Nanobody designs against UDP-glucose 6-dehydrogenase

The target is UDP-glucose 6-dehydrogenase from Clostridium scindens, possibly a single domain of it: MGGFVADAAIKQMVLAGKSPRNAKVVILGLTFKENCPDSRNSKVEDIIKRLGEYGIEPVIIDPWANERDAKLEYNIELKKLDDAHNADCIIVAVAHNEYRKMSMEDIDLLYKDDLTSNEKVLIDVKGIYKISEIQKFGYRYWRL

The starting nanobody, numbered sequentially along its chain like the target: EVQLVESGGGLVQAGGSLRLSCVASGIDVRLHELAWYRQPPGNERDWVATIWLSVTTYADSVKGRFTVSRDNAKNTLYLQMNSLEPEDTATYYCWDKDNDIWGQGTLVTVSS

Predicted structure:
């Protein structure tokens, strides 16, 4: 499942005219389940590994996940929003309430300033955003 | 260097309103998890409100009375406090959770 998500992200970036290897990919979420700090057995690991096969090291943010556990369990260093902005591709992997509450303007802030709307790739793994809202912004959108 | 400077505290009568400011330097307030805390005299710091992007959360004791907001052009975080009660008397602090940096605080005194 994680490999399928990563492959979809790669495809959407190619369709957006990007070189995926040079693209900045941000993953929102690491924990096993929404609104829970437990990152053991995270399905997000498969997404990360598959992106790595393409030479992509994503920036990973999760306000619930423990930084030490993420390092010990997955050898990843959790980042903050300031590290995540200027994204080419955003993957929303866990349906945390914080992500459900994000406005489209919040999401838009995280992309590179110079992208046109159809160059902004949004991978909504859990399908938490309304398609009608995404269409207003014109993003390149994929959901599982 | 990250720096947070609070202002706007003072003496206000119960039922009144006050707006606190937290001017940030060294960070972009849009891209940080920022919070307001308060420390009543002789007590520990209590969480008041948090803002992350446009998502806000509030302590139960202040819901409906306090509102956090930003002015991105001034790189400033605000706390609008309405319907103030004597129990709101405290030193109010701004916190950048991402850098673990605190301001020096601003005193709010609510008289009955």
């Amino acid at each position: 499942m994680g490999g399928f998500v990563a492959d979809a992200a790669i495809k959407q970036m190619v369709l957006a005219g990007k070189s995926p290897r040079n693209a900045k990919v941000v993953i929102l979420g690491l924990t096993f389940k929404e609104n829970c700090p437990d990152s053991r057995n995270s399905k997000v690991e498969d997404i990360i590994k598959r992106l790595g096969e393409y030479g992509i090291e994503p920036v990973i943010i999760d306000p619930w996940a423990n930084e030490r556990d993420a390092k010990l369990e997955y050898n990843i260093e959790l980042k903050k929003l300031d590290d995540a902005h200027n994204a080419d591709c955003i993957i929303v992997a866990v349906a945390h309430n914080e992500y459900r509450k994000m406005s489209m303007e919040d999401i838009d802030l995280l992309y590179k300033d110079d992208l046109t709307s159809n160059e902004k790739v949004l991978i909504d793994v859990k399908g938490i955003y309304k398609i009608s809202e995404i269409q207003k912004f014109g993003y390149r959108y994929w959901r599982l | 260097e990250v720096q947070l400077v609070e202002s706007g505290g003072g003496l206000v009568q119960a039922g009144g309103s006050l707006r606190l400011s937290c001017v940030a330097s060294g960070i972009d307030v849009r891209l940080h998890e920022l919070a307001w805390y308060r420390q009543p005299p002789g007590n520990e710091r209590d969480w008041v409100a948090t803002i992350w992007l446009s998502v806000t959360t509030y302590a139960d004791s202040v819901k409906g009375r306090f509102t956090v907001s930003r002015d991105n052009a001034k790189n400033t975080l605000y706390l609008q406090m309405n319907s103030l009660e004597p129990e709101d008397t405290a030193t109010y602090y701004c916190w950048d959770k991402d850098n673990d940096i605190w301001g020096q605080g601003t005193l709010v005194t609510v008289s009955s």

Every structure and binding outcome here comes from computation, and nothing has been measured.

What happens when the binder's CDR2 takes S to A at position 54 and V to I at position 55?

Result: Predicted binding is much weaker, and the starting sequence remains the working design. Binder S54 hydrogen-bonds to D106 in a target helix, using both backbone and side chain, while V55 rests against target K101. With the replacements, no reliable pose emerges. Alanine lacks the hydroxyl that suits a carboxylate partner and isoleucine needs more room, so either could be responsible.

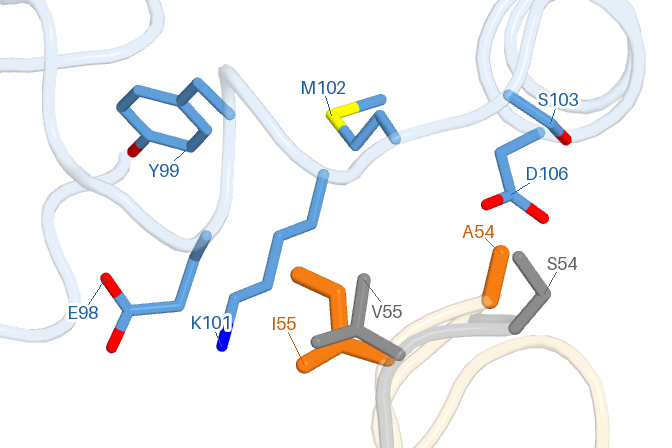
The S54A and V55I replacements near target K101 and D106, with old side chains gray, new ones orange and target residues blue. In every panel, a dashed line is a polar contact in that particular model; the text counts only contacts that most of the models share.

How does the binder fare with L to Y at position 31, W to G at position 52 and V to E at position 55?

Result: This design is predicted to bind far more weakly and is set aside. Binder L31, in CDR1, touches target D82, H85 and L109 and makes a backbone hydrogen bond with D82. In CDR2, W52 covers target L81, E98, Y99 and M102. The new complex is too uncertain to read. Stripping the large ring from a mostly hydrophobic patch is a plausible cause, though the tyrosine and the charge at 55 are not tested separately.

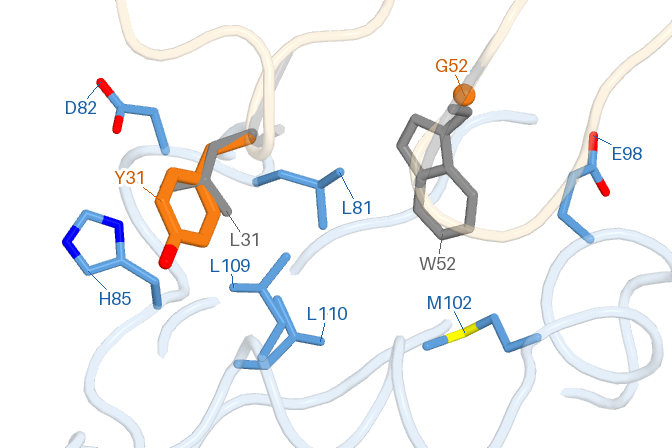
L31Y and W52G, shown with target L81, D82, H85, M102 and L109.

What follows from R to L at position 30 and L to G at position 31, both in the binder's CDR1?

Result: The pair is predicted to diminish binding sharply and is dropped. Both original residues lean on target L109, and afterward the binder has no dependable placement. Glycine leaves no side chain to cover target H85 and L109 and makes the loop more flexible, which leucine next door may be unable to offset.

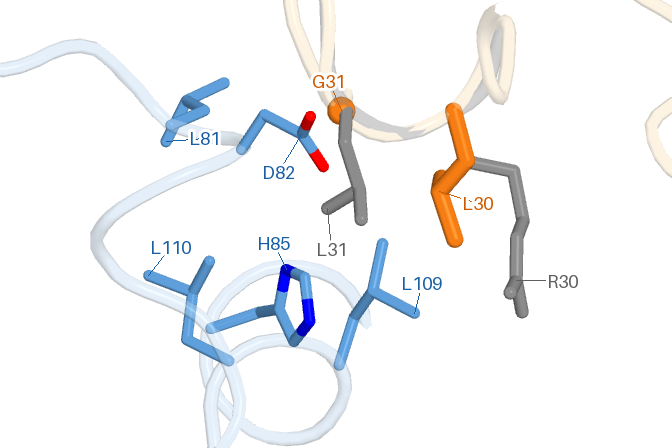
R30L and L31G beside target D82, H85 and L109.

What about W to K at position 52 and V to F at position 55 of the binder?

Result: These replacements are predicted to be very harmful, so the working design is unchanged. The contacts of binder W52 and V55 give way to an uncertain pose. A flexible, charged lysine is probably a poor substitute for a flat ring against target L81, Y99 and M102. Phenylalanine could also crowd target K101, where valine fits.

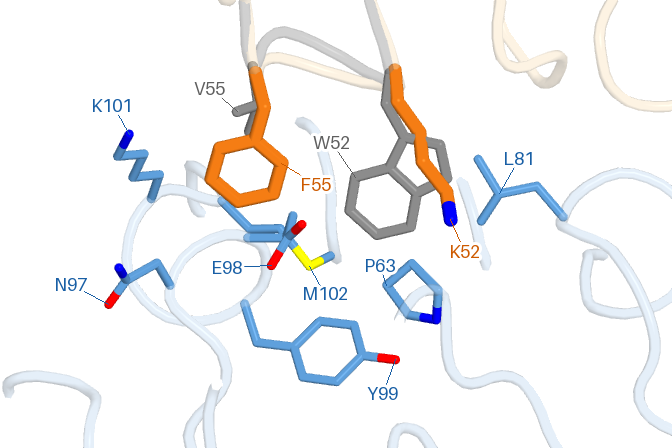
W52K and V55F among target L81, E98, Y99, K101 and M102.

How does binder CDR1 respond to R to F at position 30 and L to A at position 31?

Result: Predicted binding is far weaker, and neither replacement is kept. The original residues share target L109, but no trustworthy arrangement is found for the new ones. As with glycine, shortening binder position 31 may leave target H85 and L109 uncovered, although the ring at 30 could carry its own cost.

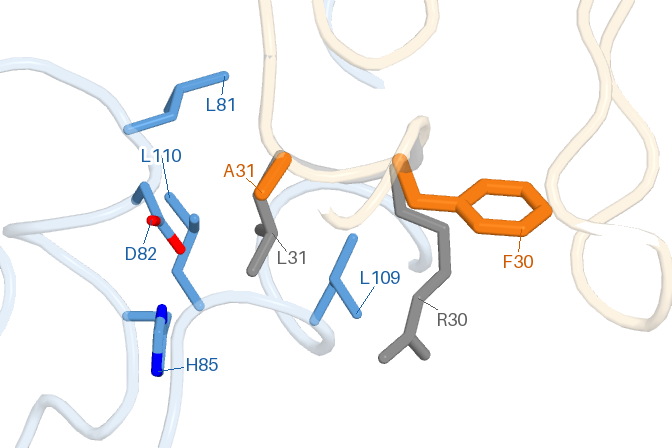
R30F and L31A near target D82, H85 and L109.

What comes of R to S at position 30 and S to V at position 54 in the binder?

Result: The design is predicted to bind much more weakly and is discarded. Binder R30 starts against target L109 and S54 against target D106; the altered binder settles into no convincing pose. Valine offers the aspartate no side-chain hydrogen bond, a likely penalty that cannot be separated from shortening position 30.

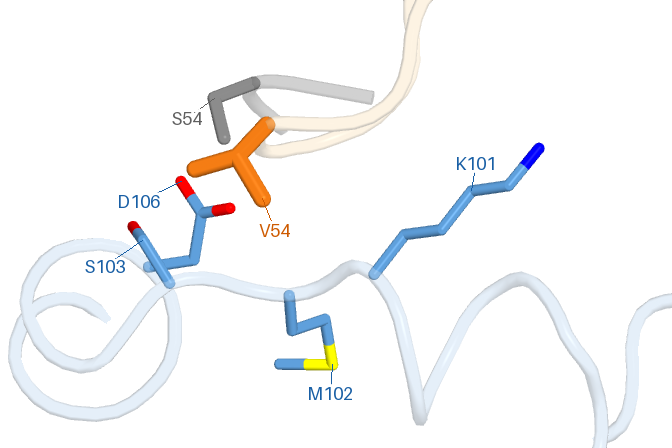
S54V with target K101, M102, S103 and D106.

What is the effect of E to M at position 33, T to L at position 57 and D to N at position 100 of the binder?

Result: Together they are predicted to diminish binding greatly, and the starting sequence stays in place. These residues lie in CDR1, CDR2 and CDR3 respectively, and none touches the target consistently beforehand. Even so, the pose becomes unreliable. The contacts do not explain this loss.

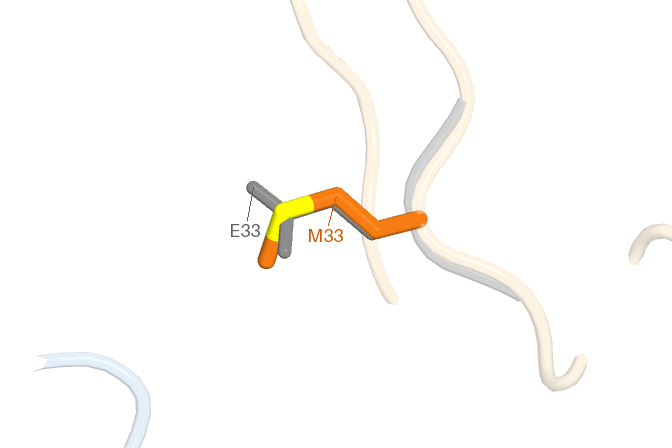
E33M, with no target residue close enough to be drawn.

How do S to D at position 54 and V to Y at position 55 affect the binder?

Result: Much weaker binding is predicted, and the pair goes no further. The variant has no well-defined position on the target. Aspartate at binder 54 would face target D106 with a like charge where serine offers a hydrogen bond, and tyrosine may be too bulky beside target K101.

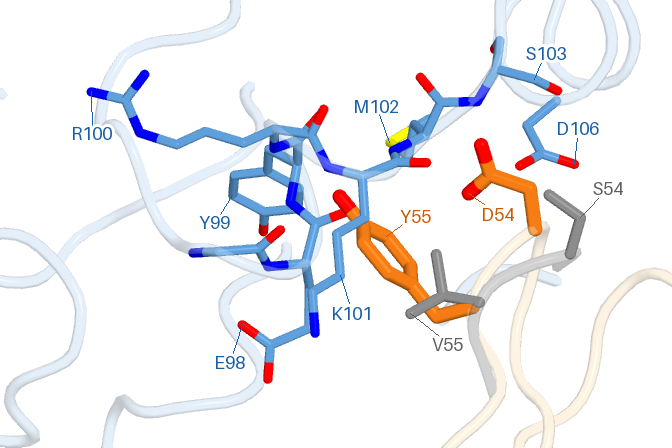
S54D and V55Y near target E98, K101, M102 and D106.

What happens with R to T at position 30 and D to G at position 98 of the binder?

Result: The pair is predicted to boost binding, and this becomes the working design. Binder T30 keeps the contact with target L109. In CDR3, D98 lay against the target loop residue K80, whereas G98 only grazes K80 and D82.

The neighboring contacts shift too. Binder H32 gains a hydrogen bond to target D82, and E33 now meets target L81 and bonds to D82 through its backbone. Binder L31 lets go of target D82 and L109. Removing an acidic side chain near D82 may let CDR1 settle differently, but neither replacement can be credited alone.

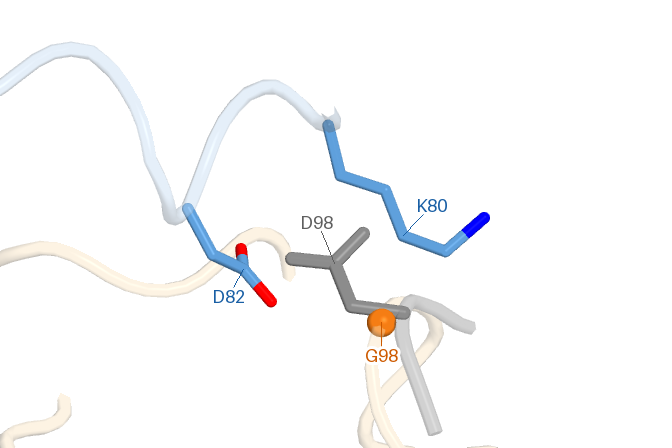
D98G next to target K80 and D82.

What do L to F at position 53, T to I at position 57 and G to D at position 98 do to the binder?

Result: They are predicted to be very harmful, so the working design keeps T30 and G98. Binder L53 nestles among target M102, D106, L109 and L110, while T57 makes no lasting contact. The variant cannot be placed with confidence. A rigid phenylalanine may fit that site poorly, and aspartate at 98 would return negative charge to the vicinity of target D82.

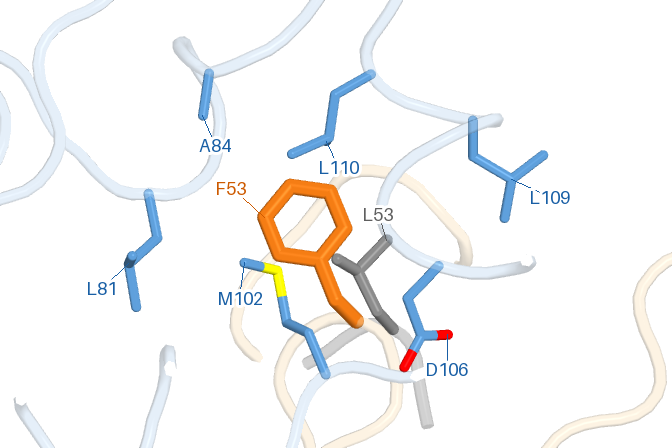
L53F among target M102, D106, L109 and L110.

How does the binder do with T to V at position 30 and W to Y at position 52?

Result: Predicted binding is far weaker, and both replacements are left behind. In the working design, binder T30 touches target L109, and W52 lies over target L81, Y99 and M102 while hydrogen-bonding to the L81 backbone. No reliable pose survives the change. Tyrosine is aromatic but smaller and lacks tryptophan's ring NH, so it may not reproduce that fit. Valine also removes the hydroxyl at 30.

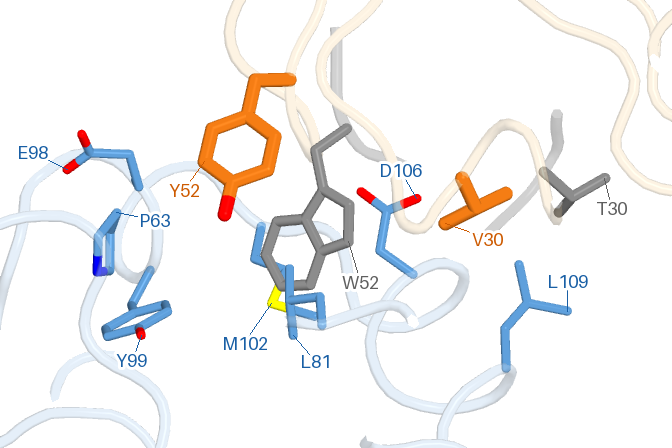
T30V and W52Y with target L81, Y99, M102 and L109.

What follows from T to N at position 30 and G to K at position 98 in the binder?

Result: This design is predicted to bind far more weakly and is not adopted. The contact of binder T30 with target L109 and the light touch of G98 give way to a doubtful pose. Lysine might pair with target D82, but it also brings bulk and a like charge toward target K80. The share due to asparagine is unknown.

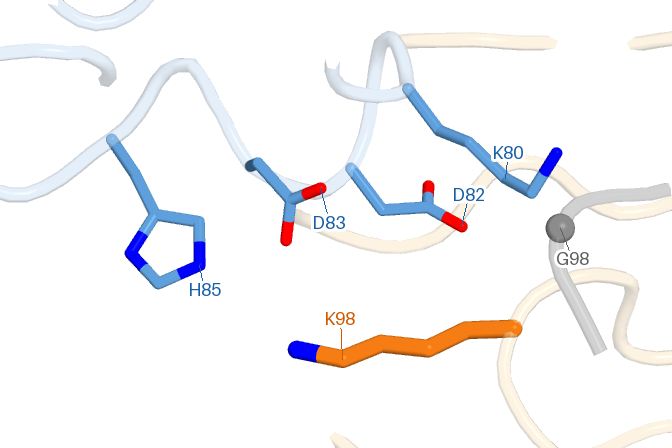
G98K near target K80, D82, D83 and H85.

What about E to P at position 33 and V to S at position 55 of the binder?

Result: The replacements are predicted to diminish binding severely and are dropped. Binder E33 rests on target L81 and makes a backbone hydrogen bond to D82, while V55 touches target K101 and M102. The variant's placement is unresolved. Proline restricts the backbone and has no amide hydrogen to donate, and serine offers less nonpolar surface, so both contacts could suffer.

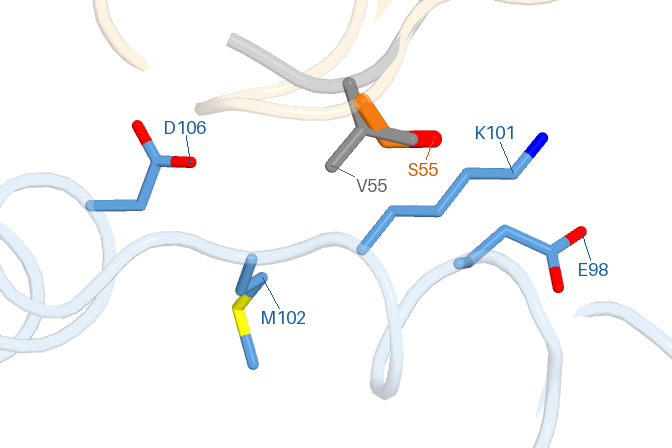
V55S beside target E98, K101, M102 and D106.

How does the binder fare with T to R at position 30 and L to Y at position 31?

Result: The design is predicted to bind more tightly and takes over as the working design. Binder R30 touches target L109, as threonine did. L31 reached only target H85, whereas Y31 spans H85 and L109, although binder L53 loses its own contact with L109. The ring's wider coverage may help, but arginine returns at the same time. Tyrosine is evidently tolerated here, which suggests that its earlier companions, G52 and E55, were the larger problem.

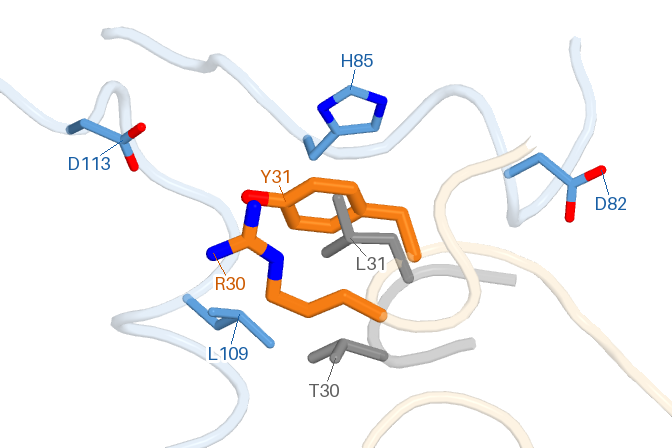
T30R and L31Y with target D82, H85, L109 and D113.

What comes of Y to L at position 31, H to Y at position 32 and D to N at position 96 in the binder?

Result: Predicted binding is stronger, and all three replacements enter the working design. Binder L31 covers target H85 and L109 just as tyrosine did. Y32 lies against target D82 without the hydrogen bond that histidine made. In CDR3, D96 held a negative charge close to target D82, and N96 hydrogen-bonds to it instead. Binder W52 also gains contact with target L110. Turning a repulsion into a hydrogen bond is an appealing explanation, though the asparagine is never tested alone.

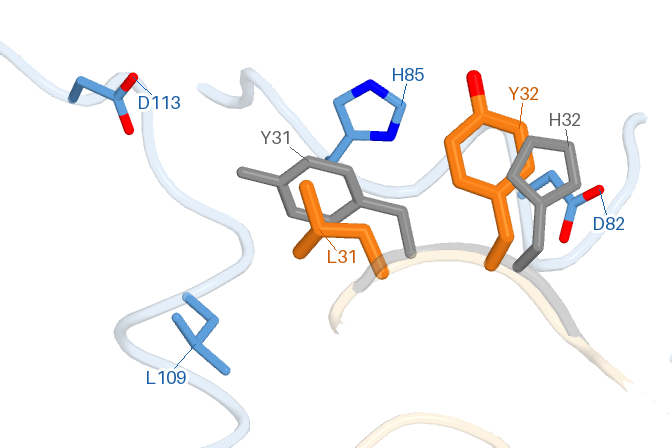
Y31L and H32Y near target D82, H85 and L109.

What is the effect of Y to H at position 32, L to I at position 53 and S to K at position 54 of the binder?

Result: The combination is predicted to be very harmful, and the working design stands. Binder H32 regains its hydrogen bond to target D82, and K54 touches target K101 and forms a salt bridge with D106 in place of serine's hydrogen bonds. Binder I53 keeps target M102 but trades D106 and L110 for L81. W52 leaves target M102 and picks up I61, P63 and E98, while binder E33 loses its hold on target L81 and D82. The attractive new bonds appear not to repay this wider rearrangement.

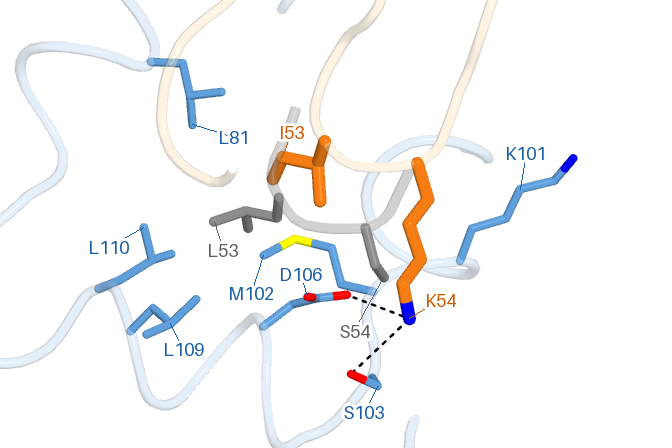
L53I and S54K among target L81, K101, M102, D106 and L110.

The best design overall carries Y32, N96 and G98, with positions 30 and 31 back at their starting residues. It has a confidently modelled interface and is predicted to bind far more tightly than the start: EVQLVESGGGLVQAGGSLRLSCVASGIDVRLYELAWYRQPPGNERDWVATIWLSVTTYADSVKGRFTVSRDNAKNTLYLQMNSLEPEDTATYYCWNKGNDIWGQGTLVTVSS

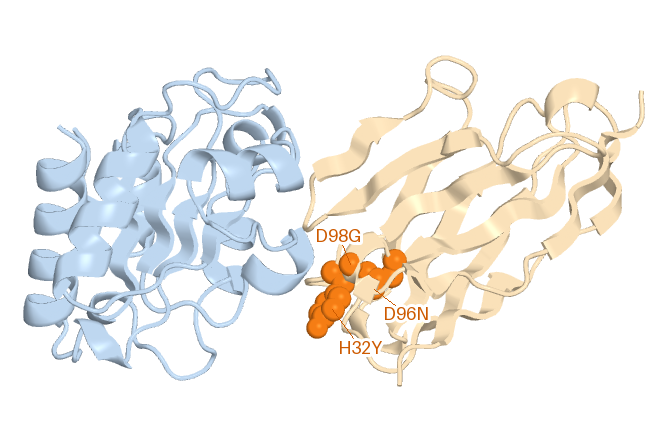
The whole final complex, with the target pale blue, the binder pale orange and side chains that differ from the start as orange spheres.

What does this target want from a binder? The predictions favor hydrophobic CDR2 side chains over target L81, Y99, M102 and L110: tryptophan at binder position 52 and leucine at 53, with a compact valine at 55 against target K101 and M102. They favor a small hydrogen-bonding serine at 54 for target D106, and leucine or tyrosine at 31 to cover target H85 and L109. Around target D82, they favor tyrosine packing from binder 32, a backbone hydrogen bond from E33, neutral asparagine at 96 and glycine at 98.

The predictions argue against replacing binder W52 or S54, shrinking position 31, putting proline at 33 and setting acidic side chains directly beside target D82 or D106. Because every design changes several residues at once, these preferences remain inferences from combinations.